# Reading the interface of a minibinder and an NB-ARC domain-containing protein

The starting design is a 93-residue minibinder that lays its third strand along a strand of its target, an NB-ARC domain-containing protein from Malpighiales. All structures here are computed, and every verdict on binding comes from scoring those models rather than from measurement.

Target sequence: MKVAGCSMVTEIVANEEEGIKDEIIFSKLEILELHRLPSLTSFCSEKHSFDFPSLVEVTVEQCPGMKFFSNGALSTPKLRRVKLTEEDKKGSWVGNLNTTIQQLSTQTKAQIAESSSS

Starting binder: GKTYTLKLEFEFKDGKKRKFTVKFTVTSSDKDKISKKVANKIYNKLKKELNNEDNGVKKIKIELDGEDDSESSRLLSELMTYLFLMFALILNQ

Predicted complex (target, then binder):
Amino acid sequence: MKVAGCSMVTEIVANEEEGIKDEIIFSKLEILELHRLPSLTSFCSEKHSFDFPSLVEVTVEQCPGMKFFSNGALSTPKLRRVKLTEEDKKGSWVGNLNTTIQQLSTQTKAQIAESSSS
Amino acid sequence: GKTYTLKLEFEFKDGKKRKFTVKFTVTSSDKDKISKKVANKIYNKLKKELNNEDNGVKKIKIELDGEDDSESSRLLSELMTYLFLMFALILNQ
């Protein structure tokens, strides 16, 4: 029998006063910025569900290993753009946060390859 | 052991910012103890300080600095995930 997901949280016996739920909601967060996280591969690789009802913008700057946002269910009803730099006011958005990050990662690799082929 | 610096910045809706810097060292022999200790310390500090800023968090910035190695990578990702789960518990009140 395994406890998937937050196994580290379930093993923190002395600090169970604030239990962590499978469904995580950030009701007031409008902007998330991940900056210079060289080992990051995703925001969450577990099957937690995330709800970001107010999230409008995500910046993922200098996170070269990041391929997707999360493996669980993801609700971002107000999200309009994902940016690779803070200076990019336009950003990218294809209707899904995971897909947008995946496409940006693929486009960056293609552009780097094209630049180095001279 | 490898040493890491975690920097957290919270920007609130009134424009106020709070910054936290946590340094910790990861070794194979202390892996579970260090993770619990760091997580509990961060949680208690954030709960106290963010409860005083009861106007909602607009932006979270996370930066982690340190050497990338395979033994620490999983632990660091789980620590980041745990911190975000705790942010949900603290910030949705």

Binder Lys58, Ile60 and Ile62 form backbone hydrogen bonds with target Glu30, Ile31, Glu33 and His35. Beside them, the binder's second helix rests Phe84, Leu85, Phe87 and Ala88 on a nonpolar surface that includes target Ile24, Phe26, Leu32 and Phe43. Each mutant is built on, and compared with, the best design so far, called the template.

## The paired strand and its surroundings

What does p.Lys13Glu do in a binder loop? Predicted affinity is essentially unchanged. The lysine only grazes target Lys28 and Glu30, and the glutamate, in a shifted pose, only grazes Lys28. Reversing the charge probably matters little because neither side chain is really engaged.

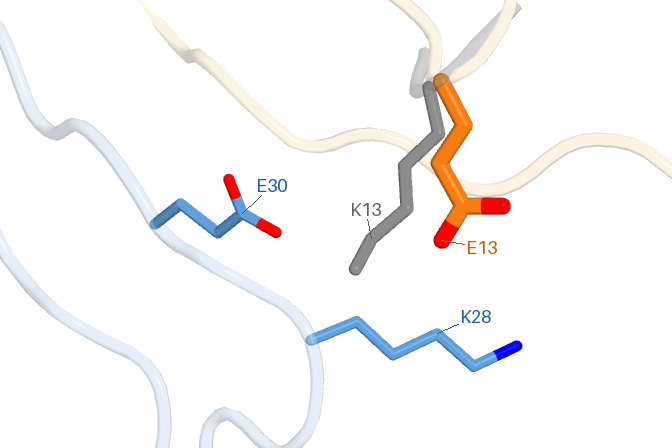
The p.Lys13Glu site near target Lys28 and Glu30, with the old side chain gray, the new one orange and target residues blue. Throughout, dashed lines are the polar contacts of just the one model drawn; the text goes by what most predictions agree on, which may be fewer bonds.

How does p.Lys59Leu, on the binder's third strand, fare? It is predicted to diminish binding. The lysine lies against target Ile31 and Glu33 and forms a salt bridge with the latter, which leucine cannot do. That loss is a plausible cause, although the mutant cannot be placed reliably on the target.

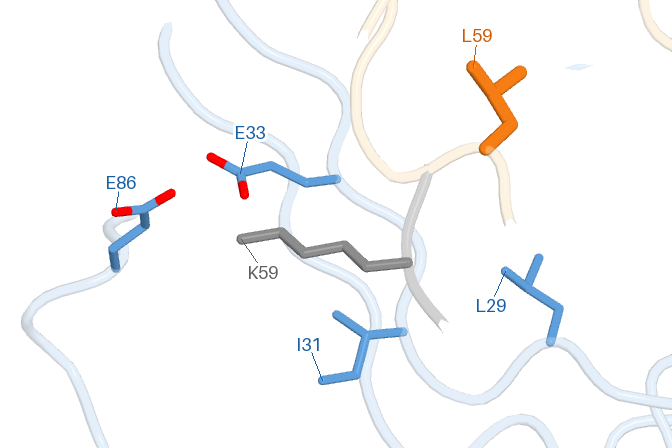
Target Ile31 and Glu33 beside p.Lys59Leu, overlaid on the template's pose.

What follows from p.Lys13Tyr? Predicted affinity rises, and this mutant becomes the template. Where lysine hardly reached, tyrosine rests against target Lys28 and Glu30, hydrogen bonding to Glu30 and to the Lys28 backbone. A broad ring with a polar tip seems to offer what neither charged residue did. The pose also shifts: binder Lys61 gains a salt bridge with target Glu86, while binder Asn92 loses its bond to the target Ser27 backbone, so the effect may not be purely local.

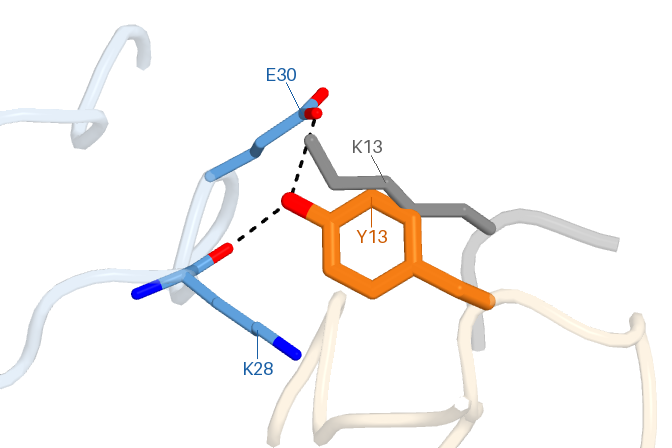
The p.Lys13Tyr site with target Lys28 and Glu30.

How does p.Ile62Asn + p.Ser73Asp compare? Predicted affinity falls sharply, and no dependable pose emerges. In the template, binder Ile62 pairs with the target strand and touches its Leu34, while Ser73, in the second helix, hydrogen bonds to the target Ser39 backbone. Either site could be responsible, and this mutant cannot separate them.

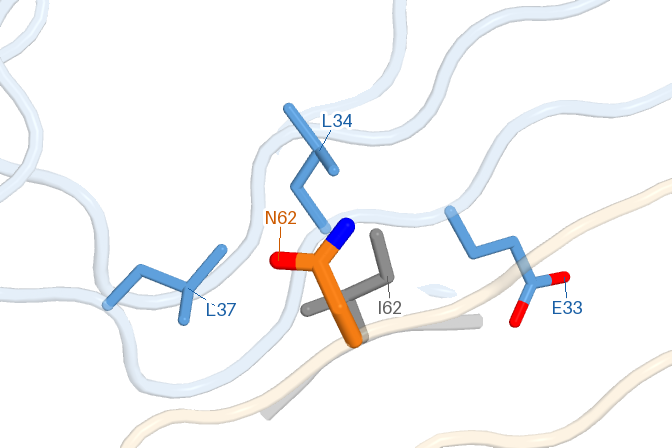
Target Glu33, Leu34 and Leu37 around p.Ile62Asn, overlaid on the template's pose.

## The second helix near target Glu46

What comes of p.Glu78Arg + p.Thr81Tyr? The pair is predicted to boost binding, and both substitutions enter the template. Binder Glu78 had no lasting contact, and Thr81 merely brushed target Phe43 and Cys44. Arginine now forms a salt bridge with target Glu46, while tyrosine reaches target Gly19, Ile24 and His48 and hydrogen bonds to the Ile20 backbone. Complementary charge and longer reach could both help, but neither substitution can be credited alone.

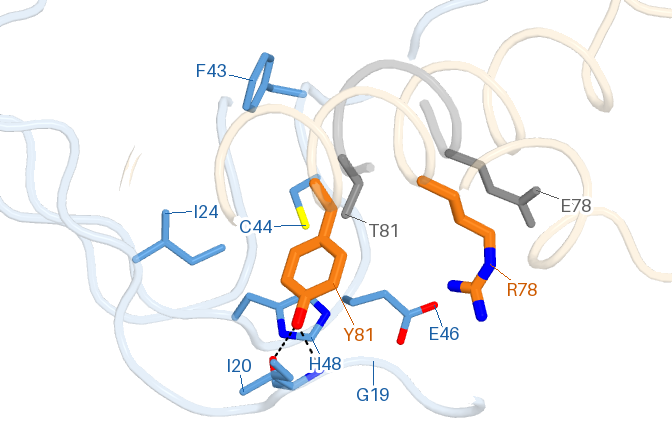
The p.Glu78Arg + p.Thr81Tyr sites with target Gly19, Ile20, Ile24, Glu46 and His48.

Does p.Tyr81Lys alter the picture? The two designs are level by the score, so the template keeps tyrosine. Lysine trades the ring's contacts for salt bridges with target Glu17 and Glu46, while binder Arg78 loses its own bridge to Glu46. The gains and losses appear to cancel, suggesting that this spot accepts either aromatic packing or a positive charge.

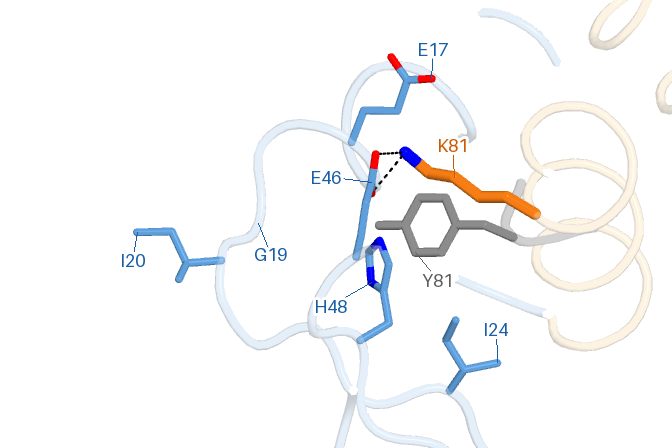
The p.Tyr81Lys site among target Glu17, Ile24, Glu46 and His48.

## Along the third strand

What does p.Lys59Leu do on the present template? It is computed to be strongly unfavorable, with no trustworthy placement of the binder. Leucine might still cover target Ile31, but it cannot replace the salt bridge to target Glu33. Seeing a loss on both templates strengthens the inference that the charge matters.

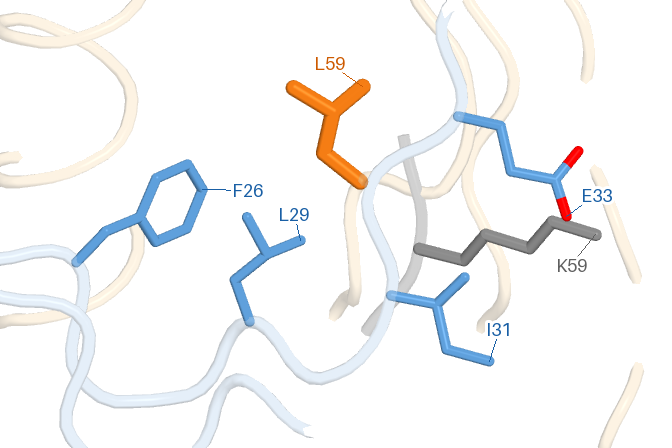
Target Phe26, Ile31 and Glu33 near p.Lys59Leu, overlaid on the template's pose.

And p.Ile62Asn by itself? Predicted affinity is far lower. The backbone hydrogen bonds to target Glu33 and His35 survive, but the side-chain packing against target Leu34 disappears. Strand pairing evidently needs nonpolar support here, and a polar amide is probably costly to bury. This substitution could account for the earlier double mutant's decline, leaving the effect of p.Ser73Asp unknown.

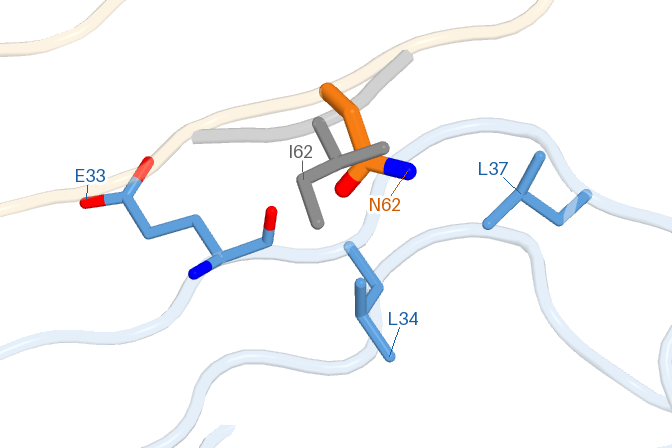
The p.Ile62Asn site with target Glu33, Leu34 and Leu37.

What happens with p.Val57Trp, in the loop leading into this strand? The mutant is greatly inferior by the score. Valine sits against target Phe26, and the much larger tryptophan may simply not fit. With no credible pose for the mutant, crowding remains an inference.

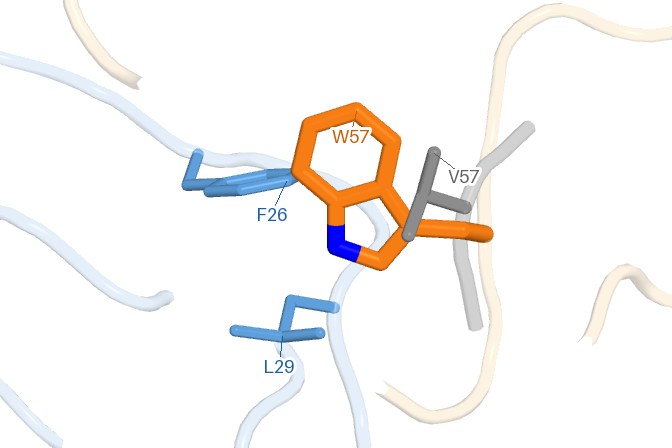
Target Phe26 and Leu29 beside p.Val57Trp, overlaid on the template's pose.

## The second helix and its flanking loops

What is the effect of p.Ser77Ala within the helix? Predicted affinity holds steady. Serine skims target Phe43, Cys44 and Ser45, and alanine skims target Leu40, Ser42 and Phe43. Neither makes a firm contact, so the hydroxyl seems dispensable. The template stays as it is.

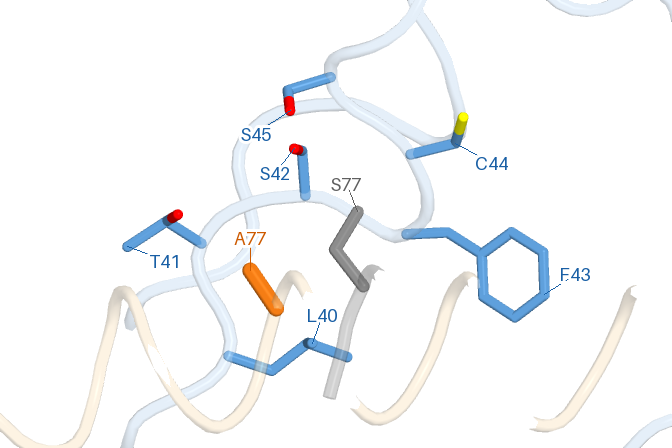
The p.Ser77Ala site along target Leu40 to Ser45.

How about p.Asp69Gln, in the loop before the helix? It is computed to be neutral and is not retained. The backbone hydrogen bond to target Ser39 persists, and glutamine adds packing on target Pro38. However, neighboring binder Asp68 loses its hold on both residues, so contact seems to be redistributed more than increased.

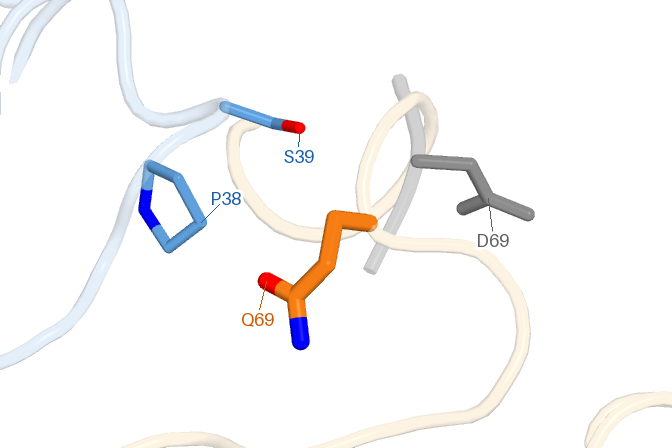
The p.Asp69Gln site with target Pro38 and Ser39.

Does p.Gln93Asn register at the binder's C-terminus? Predicted affinity is about the same, and glutamine stays. Neither amide keeps a steady contact with the target. A new hydrogen bond elsewhere, from binder Ser77 to the target Ser45 backbone, brings no evident benefit.

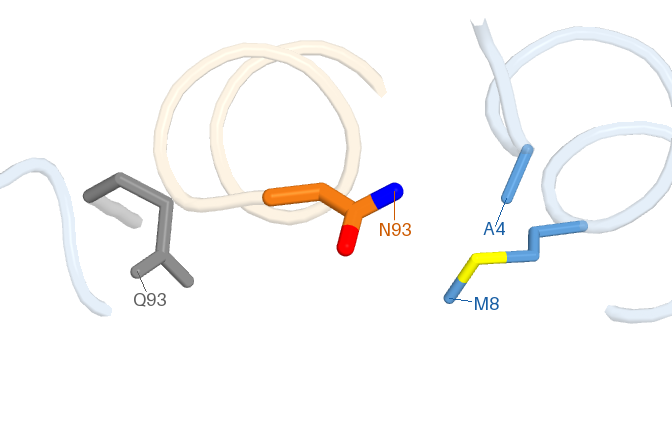
Target Ala4 and Met8 near p.Gln93Asn, with the template overlaid on the mutant's pose.

Where does p.Phe84Ile leave the helix's nonpolar face? The mutant is superior by the score and becomes the template. Phenylalanine touched target Phe26, Phe43 and Phe52, whereas isoleucine keeps Phe43 and meets target Ile24, Cys44 and Phe50. Binder Tyr81 also gains packing on target Glu46, and binder Leu89 on target Ile12, though some contacts elsewhere lapse. The smaller, branched side chain may let the helix settle more comfortably.

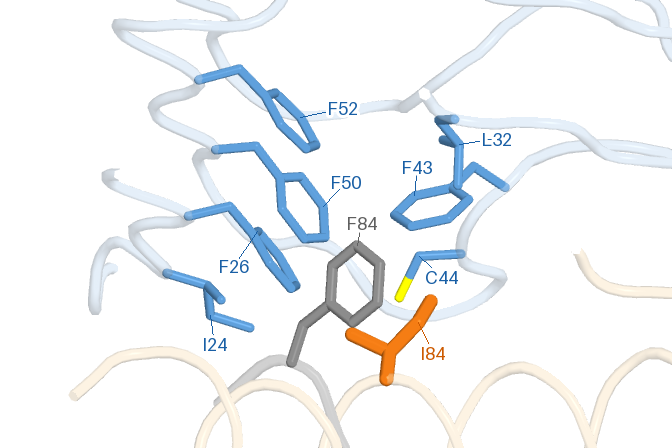
The p.Phe84Ile site among target Ile24, Phe26, Phe43, Cys44, Phe50 and Phe52.

What about the next position, with p.Leu85Phe? Predicted affinity barely moves, so leucine remains. Leucine lies against target Ile12, while phenylalanine turns to target Ile24 and His48. One patch of packing apparently substitutes for another, with no advantage from the extra bulk.

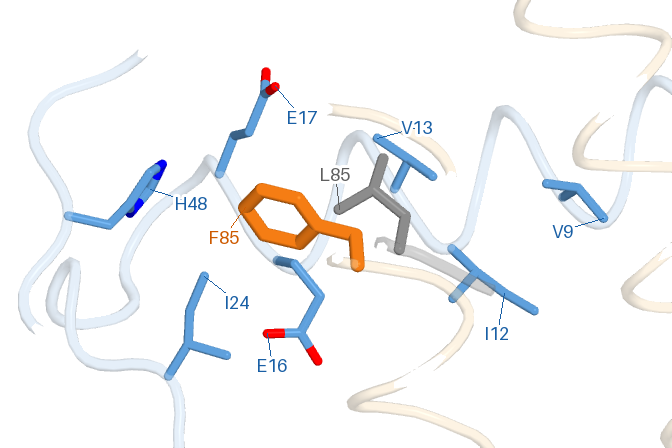
The p.Leu85Phe site with target Ile12, Ile24 and His48.

## From the target's Arg36 loop to its strand edge

How does p.Leu76Gln, in the binder's second helix, turn out? It is computed to be favorable and is carried forward. Glutamine preserves leucine's packing on target Leu37, Ser39 and Leu40 and adds hydrogen bonds to the Ser39 and Leu40 backbone. Binder Leu64 also comes to rest on target Leu37. Unlike the asparagine at binder position 62, this amide keeps the packing and finds polar partners, which likely explains the difference.

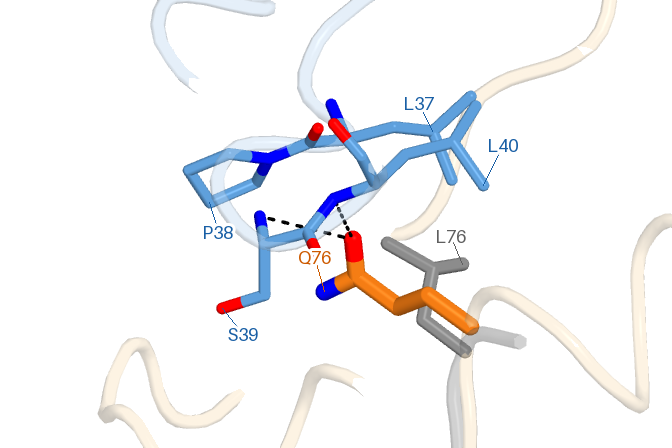
The p.Leu76Gln site against target Leu37, Pro38, Ser39 and Leu40.

What does p.Asp65Leu bring to the end of the third strand? There is no clear difference by the score, and the template is kept. Aspartate scarcely meets target Arg36, whereas leucine lies against it. Meanwhile, binder Asn40 loses contact with target Met8, which may offset that modest gain.

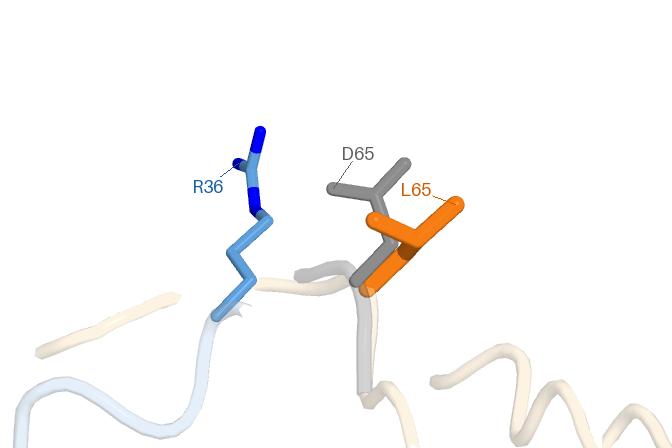
The p.Asp65Leu site beside target Arg36.

What results from p.Lys58Glu + p.Tyr81Trp? The pair is predicted to diminish binding severely, and neither substitution is kept. Binder position 58 retains its backbone bonds to target Glu30 and Ile31, but now puts a negative charge close to Glu30. At binder position 81, tryptophan keeps the hydrogen bond to target Glu16 and the Cys44 contact that tyrosine makes in this template, loses target Glu46, and spreads over target Ile20, Ile24 and His48. Charge repulsion is a reasonable suspect, but the larger ring may also contribute, since neither was tried alone.

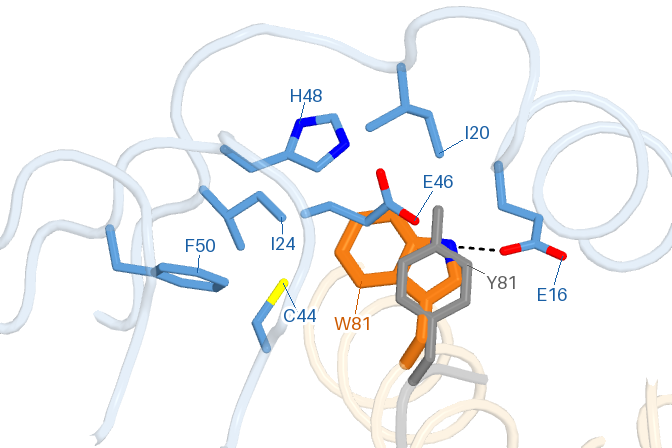
The p.Tyr81Trp site with target Glu16, Ile20, Ile24, Cys44, Glu46 and His48.

## What the target asks of a binder

The best design carries p.Lys13Tyr + p.Leu76Gln + p.Glu78Arg + p.Thr81Tyr + p.Phe84Ile. Its predicted affinity is far higher than the starting design's, and its interface is modelled with confidence.

Final binder: GKTYTLKLEFEFYDGKKRKFTVKFTVTSSDKDKISKKVANKIYNKLKKELNNEDNGVKKIKIELDGEDDSESSRLQSRLMYYLILMFALILNQ

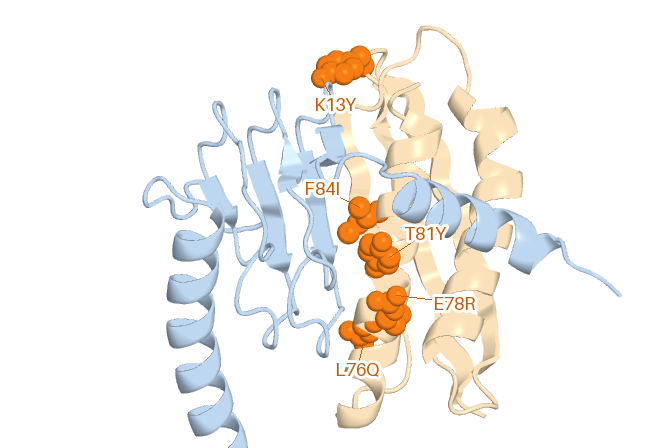
The final complex, with the target pale blue, the binder pale orange and side chains that differ from the start as orange spheres.

The predictions favor a binder whose residues 58 to 62 pair with the target from Glu30 to His35, with a lysine at binder position 59 facing target Glu33 and a nonpolar side chain at 62 against target Leu34. Nearby, they favor tyrosine at binder position 13, packing and hydrogen bonding at target Lys28 and Glu30.

Along the binder's second helix, they favor glutamine at 76 for the backbone of target Ser39 and Leu40, and a compact hydrophobic residue at 84 for target Phe43, Cys44 and Phe50. Arginine at 78 and tyrosine at 81 are favored as a pair near target Glu46, with lysine about as good at 81. Binder positions 65, 69, 77, 85 and 93 tolerate the substitutions tried without clear gain.

The models argue against leucine at binder position 59, asparagine at 62 and tryptophan at 57. They also disfavor combining glutamate at 58, beside target Glu30, with tryptophan at 81.